Some protein surfaces offer a binder one clear invitation, either a greasy pocket or a patch of charge. This one mixes the two. The target is the TnsA endonuclease C-terminal domain-containing protein from Clostridium, and the site combines oily side chains (F13, L15, L18, M44, L46) with a crowd of acids (D11, D14, D17, E21, D43, E47). A binder has to cover the grease while giving the negative charges something they can live with. All the structures and binding effects here are computed, not measured, and they could be wrong.

The target sequence, which may be one domain of the protein: MYDIDYFQEIDNFDLKDLVYEFVRRIIDDERSVRKISLEFDNDMGLEKGSGLSIFKYLLINKIIEIDITEKIDVNKHIPIVSIQKEKIEKVEAI

The binder is a nanobody, a single antibody domain that reaches its target mostly through three loops, CDR1, CDR2 and CDR3. Residues are numbered sequentially along each chain. The starting design, and so the opening incumbent: QVQLVESGGGLVQAGGSLRLSCAASRRTIDNYLVAWFRQAPGKEREFVAKIAPSGSYTTYGDSVKGRFTISRDKGKNTVYLQMDSLKPEDTAVYYCAAVNLRKTRLRLIKYDYWGQGTQVTVSS

In silico complex, binder last:
């Protein structure tokens, strides 16, 4: 009765890992969010625009915070003020 | 459409090394995220390592960090798992798996293709 199909797969690990890597890139890189997102999409084999969608999702859900005294412009470098890591652990869909 | 075949498993003494190969056929896996999993008898399947299509992003399970290295050779349509400093606890059937993230929604990532597995046995 036992075969490979009975064993659970940890499916949500990969989504969380993608989000962590995206956030790491945004923190570590001084280029525009647009350029970082394009490179991320290419590296991970994602559809064009996926990284920008992740960025928007993170902002809307307050998983990352930025200085909002100015208009948000993805064509510029955007410093990250805080990251809610516990919220990343709860991401189920983007 | 993609067929994955693992090889390189076997019996090795603790402290030894093995290199596993995950060879793909019928289609290229150049644009696939590829991962290694392992499963020991009576245990749940465990994530071991994964590598993004570019080859520049890799992630490892905590139990293998620093000992295992995942890599890929796009010219050979193959992903490798170099396993060094092997321990009896590494004894398991090792599976490679692949997913095309461009064709998958970012809400529940499931690997579309799986190999049949290769046995690794580490004796003390």
């Amino acid at each position: 009765m036992y075969d490979i199909d009975y064993f659970q797969e940890i499916d949500n690990f990969d989504l969380k890992d993608l989000v962590y890597e995206f956030v790491r890139r945004i923190i570590d890189d001084e280029r525009s969010v647009r350029k970082i997102s394009l490179e991320f999409d290419n590296d991970m084999g994602l559809e064009k625009g996926s990284g920008l969608s992740i960025f928007k999702y993170l902002l809307i859900n307050k998983i990352i915070e930025i200085d909002i005294t100015e208009k948000i412009d993805v064509n510029k470098h955007i410093p990250i003020v805080s990251i809610q890591k516990e919220k990343i652990e709860k991401v189920e869909a983007i | 459409q993609v067929q994955l075949v693992e090889s390189g498993g076997g019996l090795v003494q603790a402290g030894g090394s093995l290199r596993l190969s995950c060879a793909a056929s019928r289609r290229t896996i150049d644009n696939y995220l590829v991962a290694w999993f392992r499963q020991a008898p009576g245990k749940e399947r465990e994530f071991v390592a994964k590598i993004a299509p570019s080859g520049s992003y890799t992630t490892y399970g905590d139990s293998v960090k620093g000992r295992f290295t995942i890599s890929r050779d796009k010219g050979k349509n193959t992903v490798y798992l170099q396993m060094d400093s092997l321990k009896p606890e590494d004894t398991a059937v090792y599976y490679c798996a692949a997913v095309n993230l461009r064709k998958t929604r970012l809400r529940l990532i499931k690997y579309d293709y799986w190999g049949q597995g290769t046995q690794v046995t580490v004796s003390s």

In its modelled complex, K50 in CDR2 forms salt bridges with the target's D14 and D17, while Y57 packs on E21 and M44. In CDR3, L101 and L106 cover L46, I109 sits on D14 and L15, and Y111 hydrogen-bonds to D14.

The first design carries K110Y+Y111T, both in CDR3. K110 has no steady contact with the target, whereas Y111 packs on D14 and hydrogen-bonds to it. The pair is predicted to be strongly deleterious, and the incumbent stays. The model finds no trustworthy arrangement for the complex, so there are no new contacts to read. Threonine keeps a hydroxyl but loses the ring, which may leave D14 poorly covered.

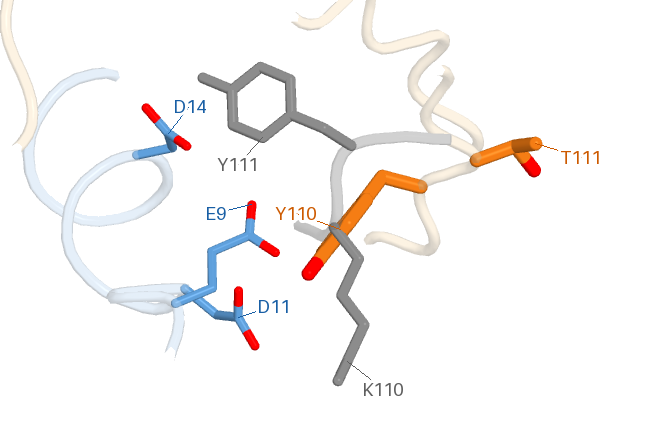
K110Y and Y111T on the binder, with target residues E9, D11 and D14; old side chains are gray, new ones orange and the target's residues blue. Each close-up shows one of several predicted models, with close polar atoms joined by dashes; the text goes by what most predictions agree on, which may be fewer bonds.

Next comes S54N+L106I. S54, in CDR2, pairs backbone to backbone with the target's D43 and packs against it; L106, in CDR3, packs on L46 and I54. By the score this design is far inferior to the incumbent, which is kept. Again the predicted complex is too uncertain to interpret. Both substitutions are mild, and the old contacts don't explain so large a drop.

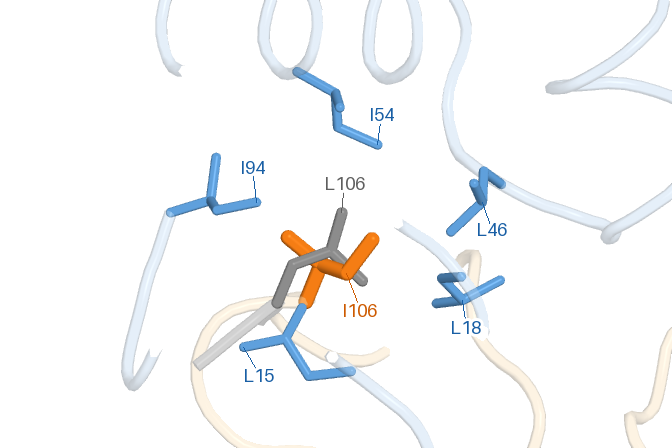
L106I on the binder, near target residues L15, L18, L46, I54 and I94.

S54H+L108V returns to the same CDR2 position and adds a CDR3 residue, L108, that makes no steady contact. The predicted effect is deleterious, and large, so neither substitution is carried forward. No reliable placement emerges. Histidine is much bulkier than serine, and crowding beside D43 is one possible reason.

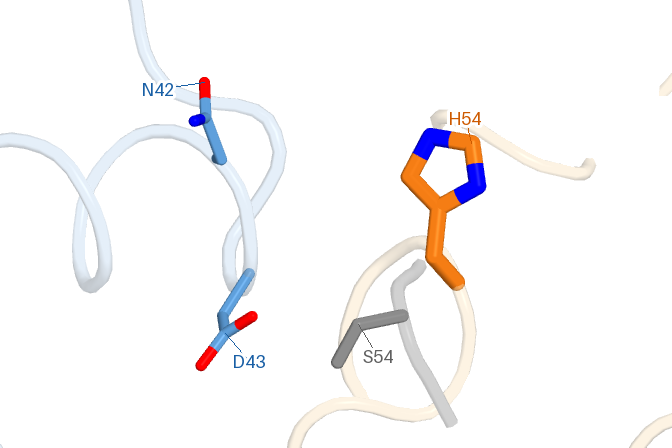
S54H on the binder, beside target residues N42 and D43.

In S54D+L101Y, the serine next to D43 becomes an acid, and L101, the CDR3 leucine that packs on the target's L46, becomes a tyrosine. This design is far inferior by the score, and the incumbent stands. Its binding mode can't be pinned down. Putting a negative charge next to D43 probably invites repulsion, though the tyrosine may share the blame.

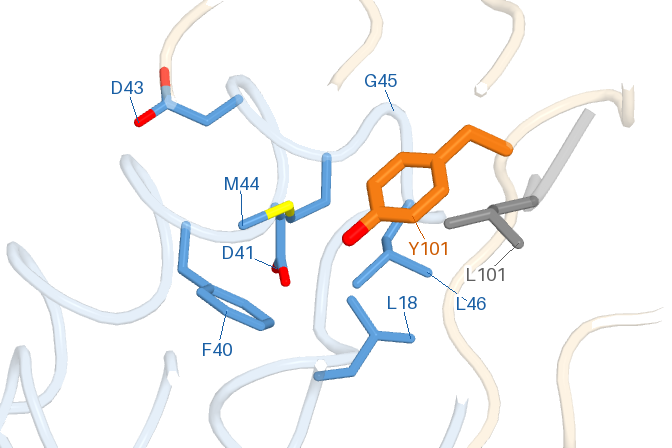
L101Y on the binder, with target residues L18, F40, D41, D43, M44, G45 and L46.

Y57I+N100M replaces the CDR2 tyrosine that packs on E21 and M44, along with a CDR3 asparagine that only grazes G45. The result is predicted to be heavily deleterious, and the incumbent is unchanged. The model can't place the new side chains with any confidence. Isoleucine is oily but lacks the broad aromatic ring, which may matter against M44.

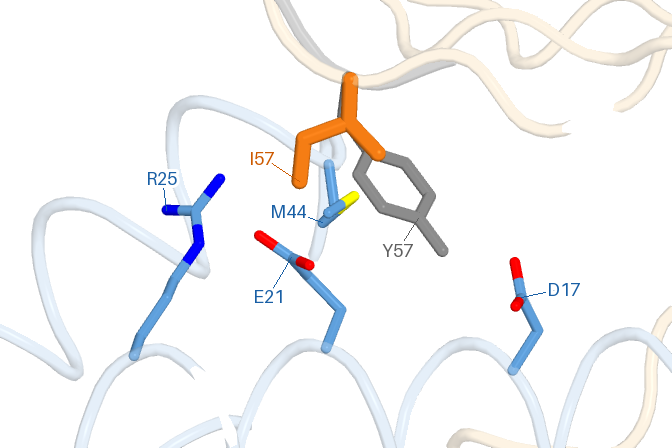
Y57I on the binder, with target residues D17, E21, R25 and M44.

L106D+L108R puts two charges into CDR3. L106 packs on the target's L46 and I54, while L108 has no steady partner. By a wide margin, the design is inferior by the score, and it is set aside. No dependable interface is predicted. An aspartate is a poor match for two greasy neighbors, which is the likeliest reason, although the arginine is untested on its own.

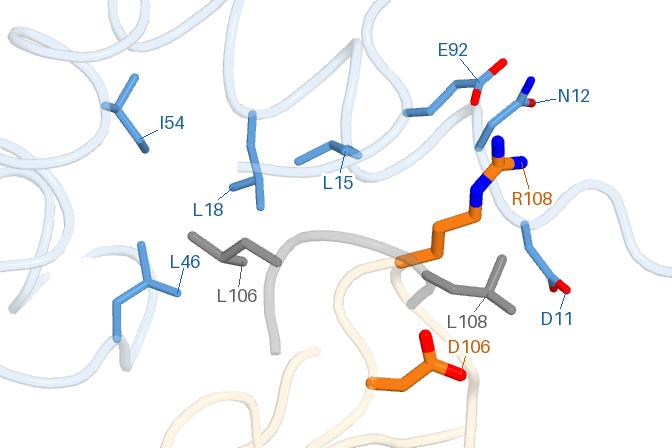
L106D and L108R on the binder, with target residues D11, N12, L15, L18, L46, I54 and E92.

With L101H+L108K, the leucine that covers L46 becomes a histidine, and the loosely placed L108 becomes a lysine. The prediction is strongly deleterious, so the incumbent remains. Once more the complex has no settled geometry. Histidine is more polar than leucine and probably suits L46 less well.

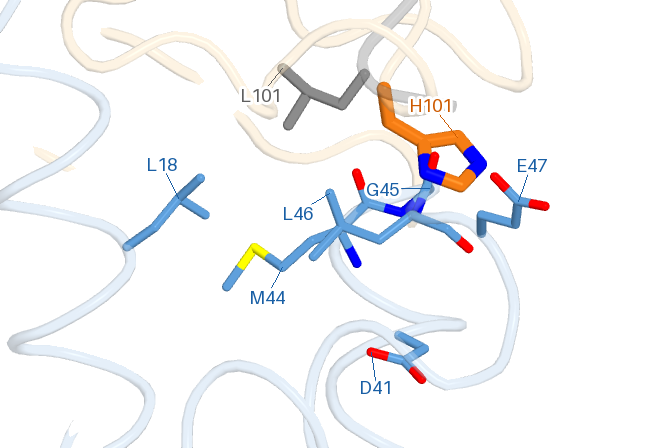
L101H on the binder, with target residues L18, D41, M44, G45, L46 and E47.

L106I+Y111F makes two conservative substitutions in CDR3: L106 packs on L46 and I54, and Y111 both packs on D14 and hydrogen-bonds to it. This design too ranks far below the incumbent by the score and is not kept. There is no firm predicted pose to examine. Phenylalanine can't replace the tyrosine's hydrogen bond, which may contribute, but the pair leaves the cause open.

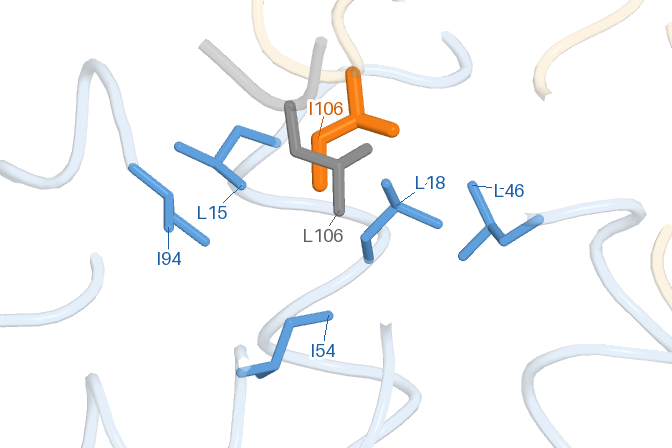
L106I on the binder, near target residues L15, L18, L46, I54 and I94.

Y57R+I109L swaps the CDR2 tyrosine on E21 and M44 for a positive charge and reshapes I109, the CDR3 residue packed on D14 and L15. It is predicted to be deleterious, again by a large margin, and the incumbent holds. The modelled contacts are too unsure to use. Arginine might be expected to like E21, so charge alone evidently isn't enough here; the contacts offer no fuller explanation.

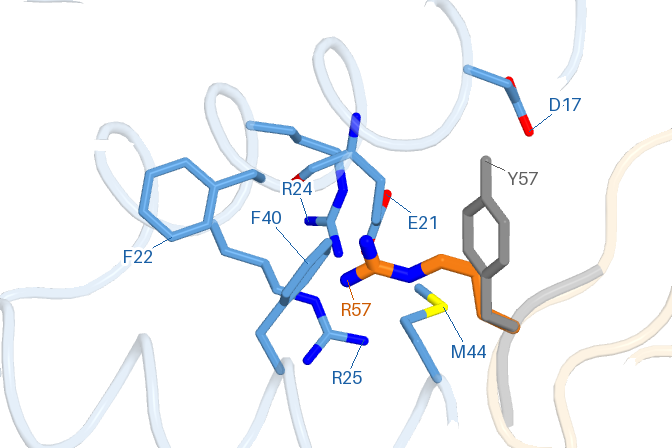
Y57R on the binder, with target residues D17, E21, F22, R24, R25, F40 and M44.

L33W+K50R works on CDR1 and CDR2. L33 has no steady contact, while K50 holds salt bridges with D14 and D17. This design is predicted to be beneficial, and both substitutions are carried forward. The whole pose shifts. W33 now packs on F13, L18 and M44, and its side chain hydrogen-bonds to the backbone of M44; R50 packs on F13. The large aromatic surface of tryptophan probably suits this oily cluster, though the pair doesn't isolate its effect.

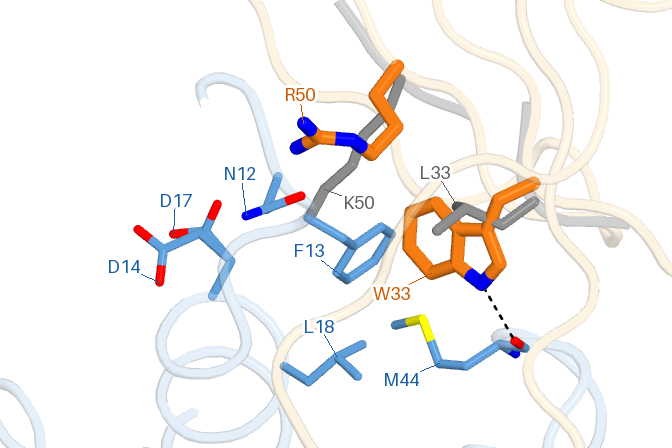
L33W and K50R on the binder, with target residues N12, F13, D14, D17, L18 and M44.

S54N+L108N builds on that. In the new pose S54 meets D43 through backbone and side-chain hydrogen bonds, and L108 only brushes N12 and E92. The design is superior by the score, so both asparagines join the incumbent. N54 hydrogen-bonds to D43 and packs on it, while N108 touches no more than the leucine did. Elsewhere, Y57 gains contact with D17 and L106 with L18. Asparagine's polar, uncharged side chain is a reasonable neighbor for an acid, which may be part of the gain.

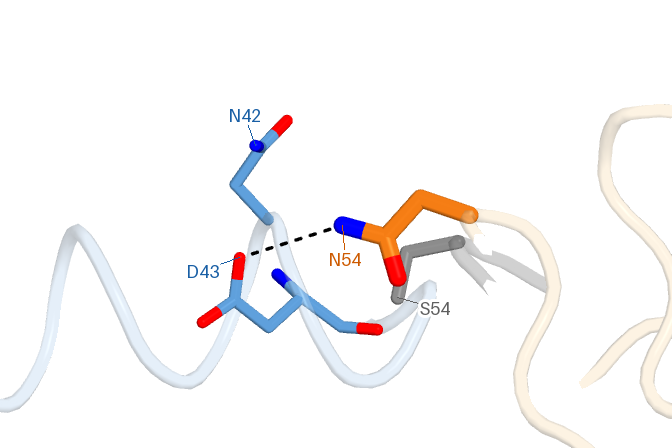
S54N on the binder, beside target residues N42 and D43.

T28S+R50K pairs a CDR1 residue that has no steady contact with the CDR2 arginine, which packs on F13 and forms a salt bridge with D17. The pair is predicted to be beneficial and becomes the incumbent, returning position 50 to its original lysine. K50 keeps both of those interactions and also packs on D17, but contacts by S56, Y57 and L106 drop away. S28 still touches nothing steadily. The contact changes are mixed and don't clearly explain the improvement.

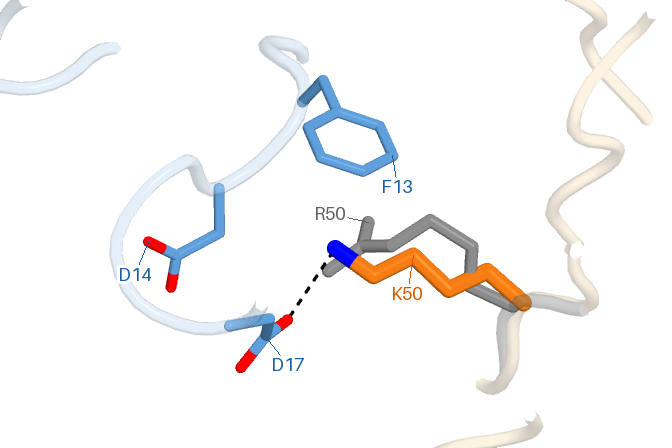
R50K on the binder, with target residues F13, D14 and D17.

Y57F+T59N stays in CDR2, where Y57 packs on E21 and M44 and T59 grazes D17. The predicted effect is neutral, and the incumbent is retained. F57 keeps its old partners and adds D17, while N59 hydrogen-bonds to D17 and packs on it. These extra contacts bring no predicted advantage. Phenylalanine keeps the aromatic ring, which may be why little is lost.

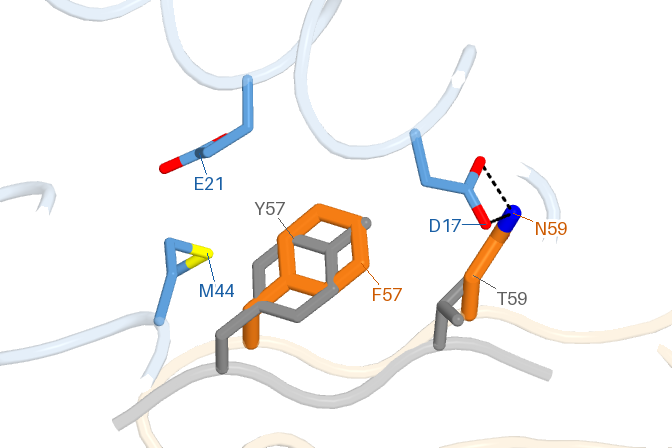
Y57F and T59N on the binder, with target residues D17, E21 and M44.

R102N+Y111F alters two CDR3 residues. R102 packs on G45 and L46; Y111, in the shifted pose, packs on D11, N12 and F13. The score puts this design about level with the incumbent, which stays as it was. N102 pairs backbone to backbone with G45 and reaches E47, while F111 keeps N12 and F13 but drops D11. With the aromatic ring retained and contacts both won and lost, a roughly even result is plausible.

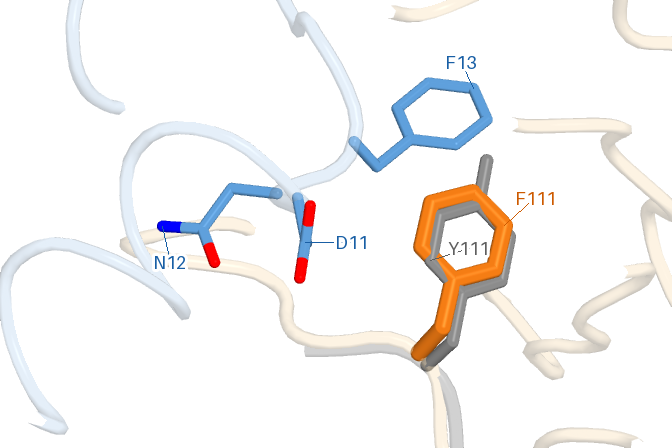
Y111F on the binder, with target residues D11, N12 and F13.

W33L+N54S restores the starting residues at two positions. W33 packs on F13, L18 and M44 and hydrogen-bonds to the backbone of M44; N54 hydrogen-bonds to D43. The reversal is predicted to be deleterious, and the incumbent keeps both newer residues. L33 reaches only F13, whereas S54 makes several hydrogen bonds with D43. The smaller side chain at 33 is therefore the likelier weakness, though the two aren't separated.

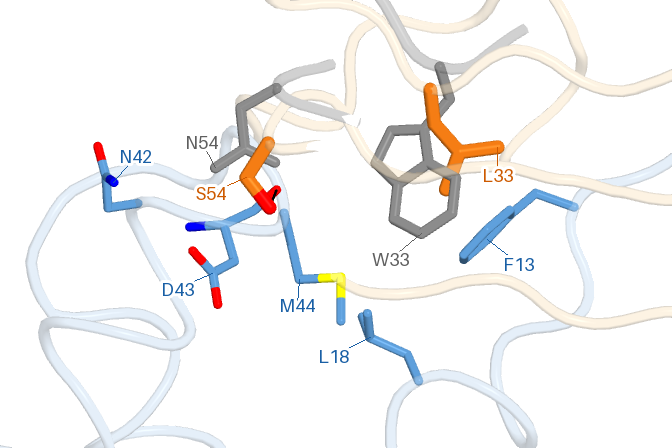
W33L and N54S on the binder, with target residues F13, L18, N42, D43 and M44.

L101T+T104S trims CDR3. L101 packs on F13 and L46, and T104 grazes E47. This design is inferior by the score, and the incumbent is unchanged. T101 still packs on F13 and gains a hydrogen bond to the backbone of G45, but it leaves L46; S104 grazes E47 as before. Threonine is smaller and more polar than leucine, so lost greasy cover is a likely reason.

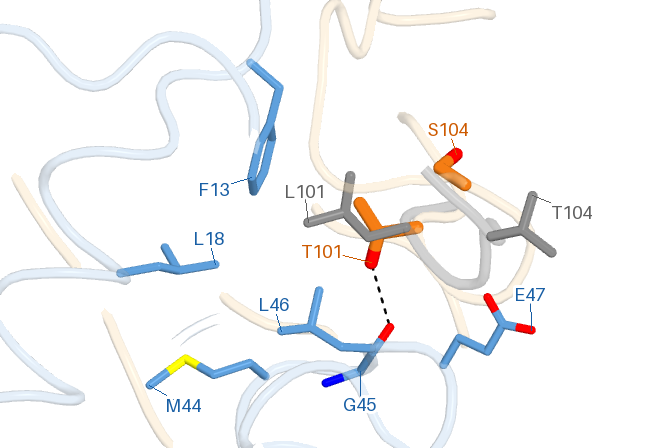
L101T and T104S on the binder, with target residues F13, L18, M44, G45, L46 and E47.

K50R+R107S tests arginine at position 50 again, this time alongside a shortened CDR3 residue. K50 packs on F13 and D17 and forms a salt bridge with D17; R107 packs on A93. The pair is predicted to be deleterious, and neither is adopted. R50 keeps F13 and the salt bridge but not the packing on D17, S107 still packs on A93, and L106 loses I94. Losing a positive charge at 107 may hurt near so many acids, but the contacts don't settle it.

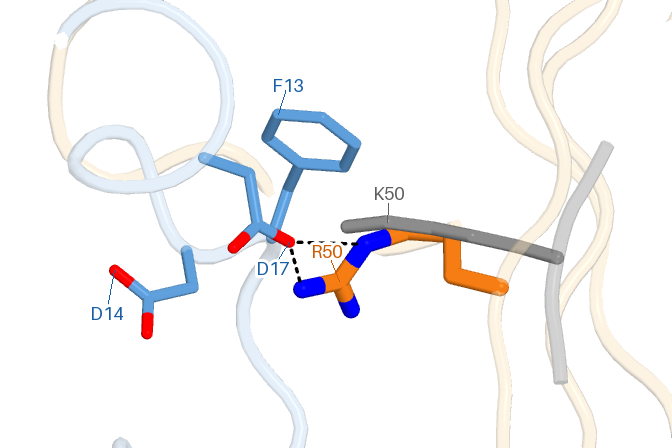
K50R on the binder, with target residues F13, D14 and D17.

The overall best is therefore the design that T28S+R50K produced. It differs from the start by T28S, L33W, S54N and L108N, and is predicted to be far superior to it: QVQLVESGGGLVQAGGSLRLSCAASRRSIDNYWVAWFRQAPGKEREFVAKIAPNGSYTTYGDSVKGRFTISRDKGKNTVYLQMDSLKPEDTAVYYCAAVNLRKTRLRNIKYDYWGQGTQVTVSS

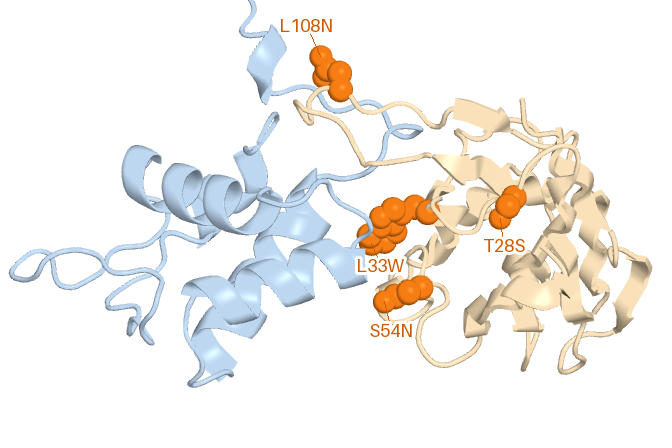
The whole final complex, with the target in pale blue, the binder in pale orange and the side chains that differ from the start as orange spheres.

What does this target want from a binder? The predictions favor a large aromatic at 33, where tryptophan covers F13, L18 and M44. That is the best-supported lesson: the design that gains it improves and the one that loses it declines, though each also changes a second residue. At 50 they favor a positive charge facing D17, with lysine looking somewhat better than arginine. At 54, a small polar residue suits D43. Asparagine does well in the shifted pose but not in the original one, and the designs with histidine or aspartate fare badly.

Position 57 seems to want an aromatic ring, since phenylalanine is tolerated while isoleucine and arginine appear in failing designs. Position 111 may be similar: phenylalanine is tolerated in the later pose, though not in the earlier pairing with L106I. In CDR3, leucine remains the safest choice at 101 and 106, over L46 and near L15 and I94. Every replacement tried at either position sits in a losing design, though never alone. The predictions advise against placing acids beside D43 or among the greasy residues, and against trimming the side chains that cover them. They also caution that extra contacts, like those of Y57F+T59N, don't guarantee a better design.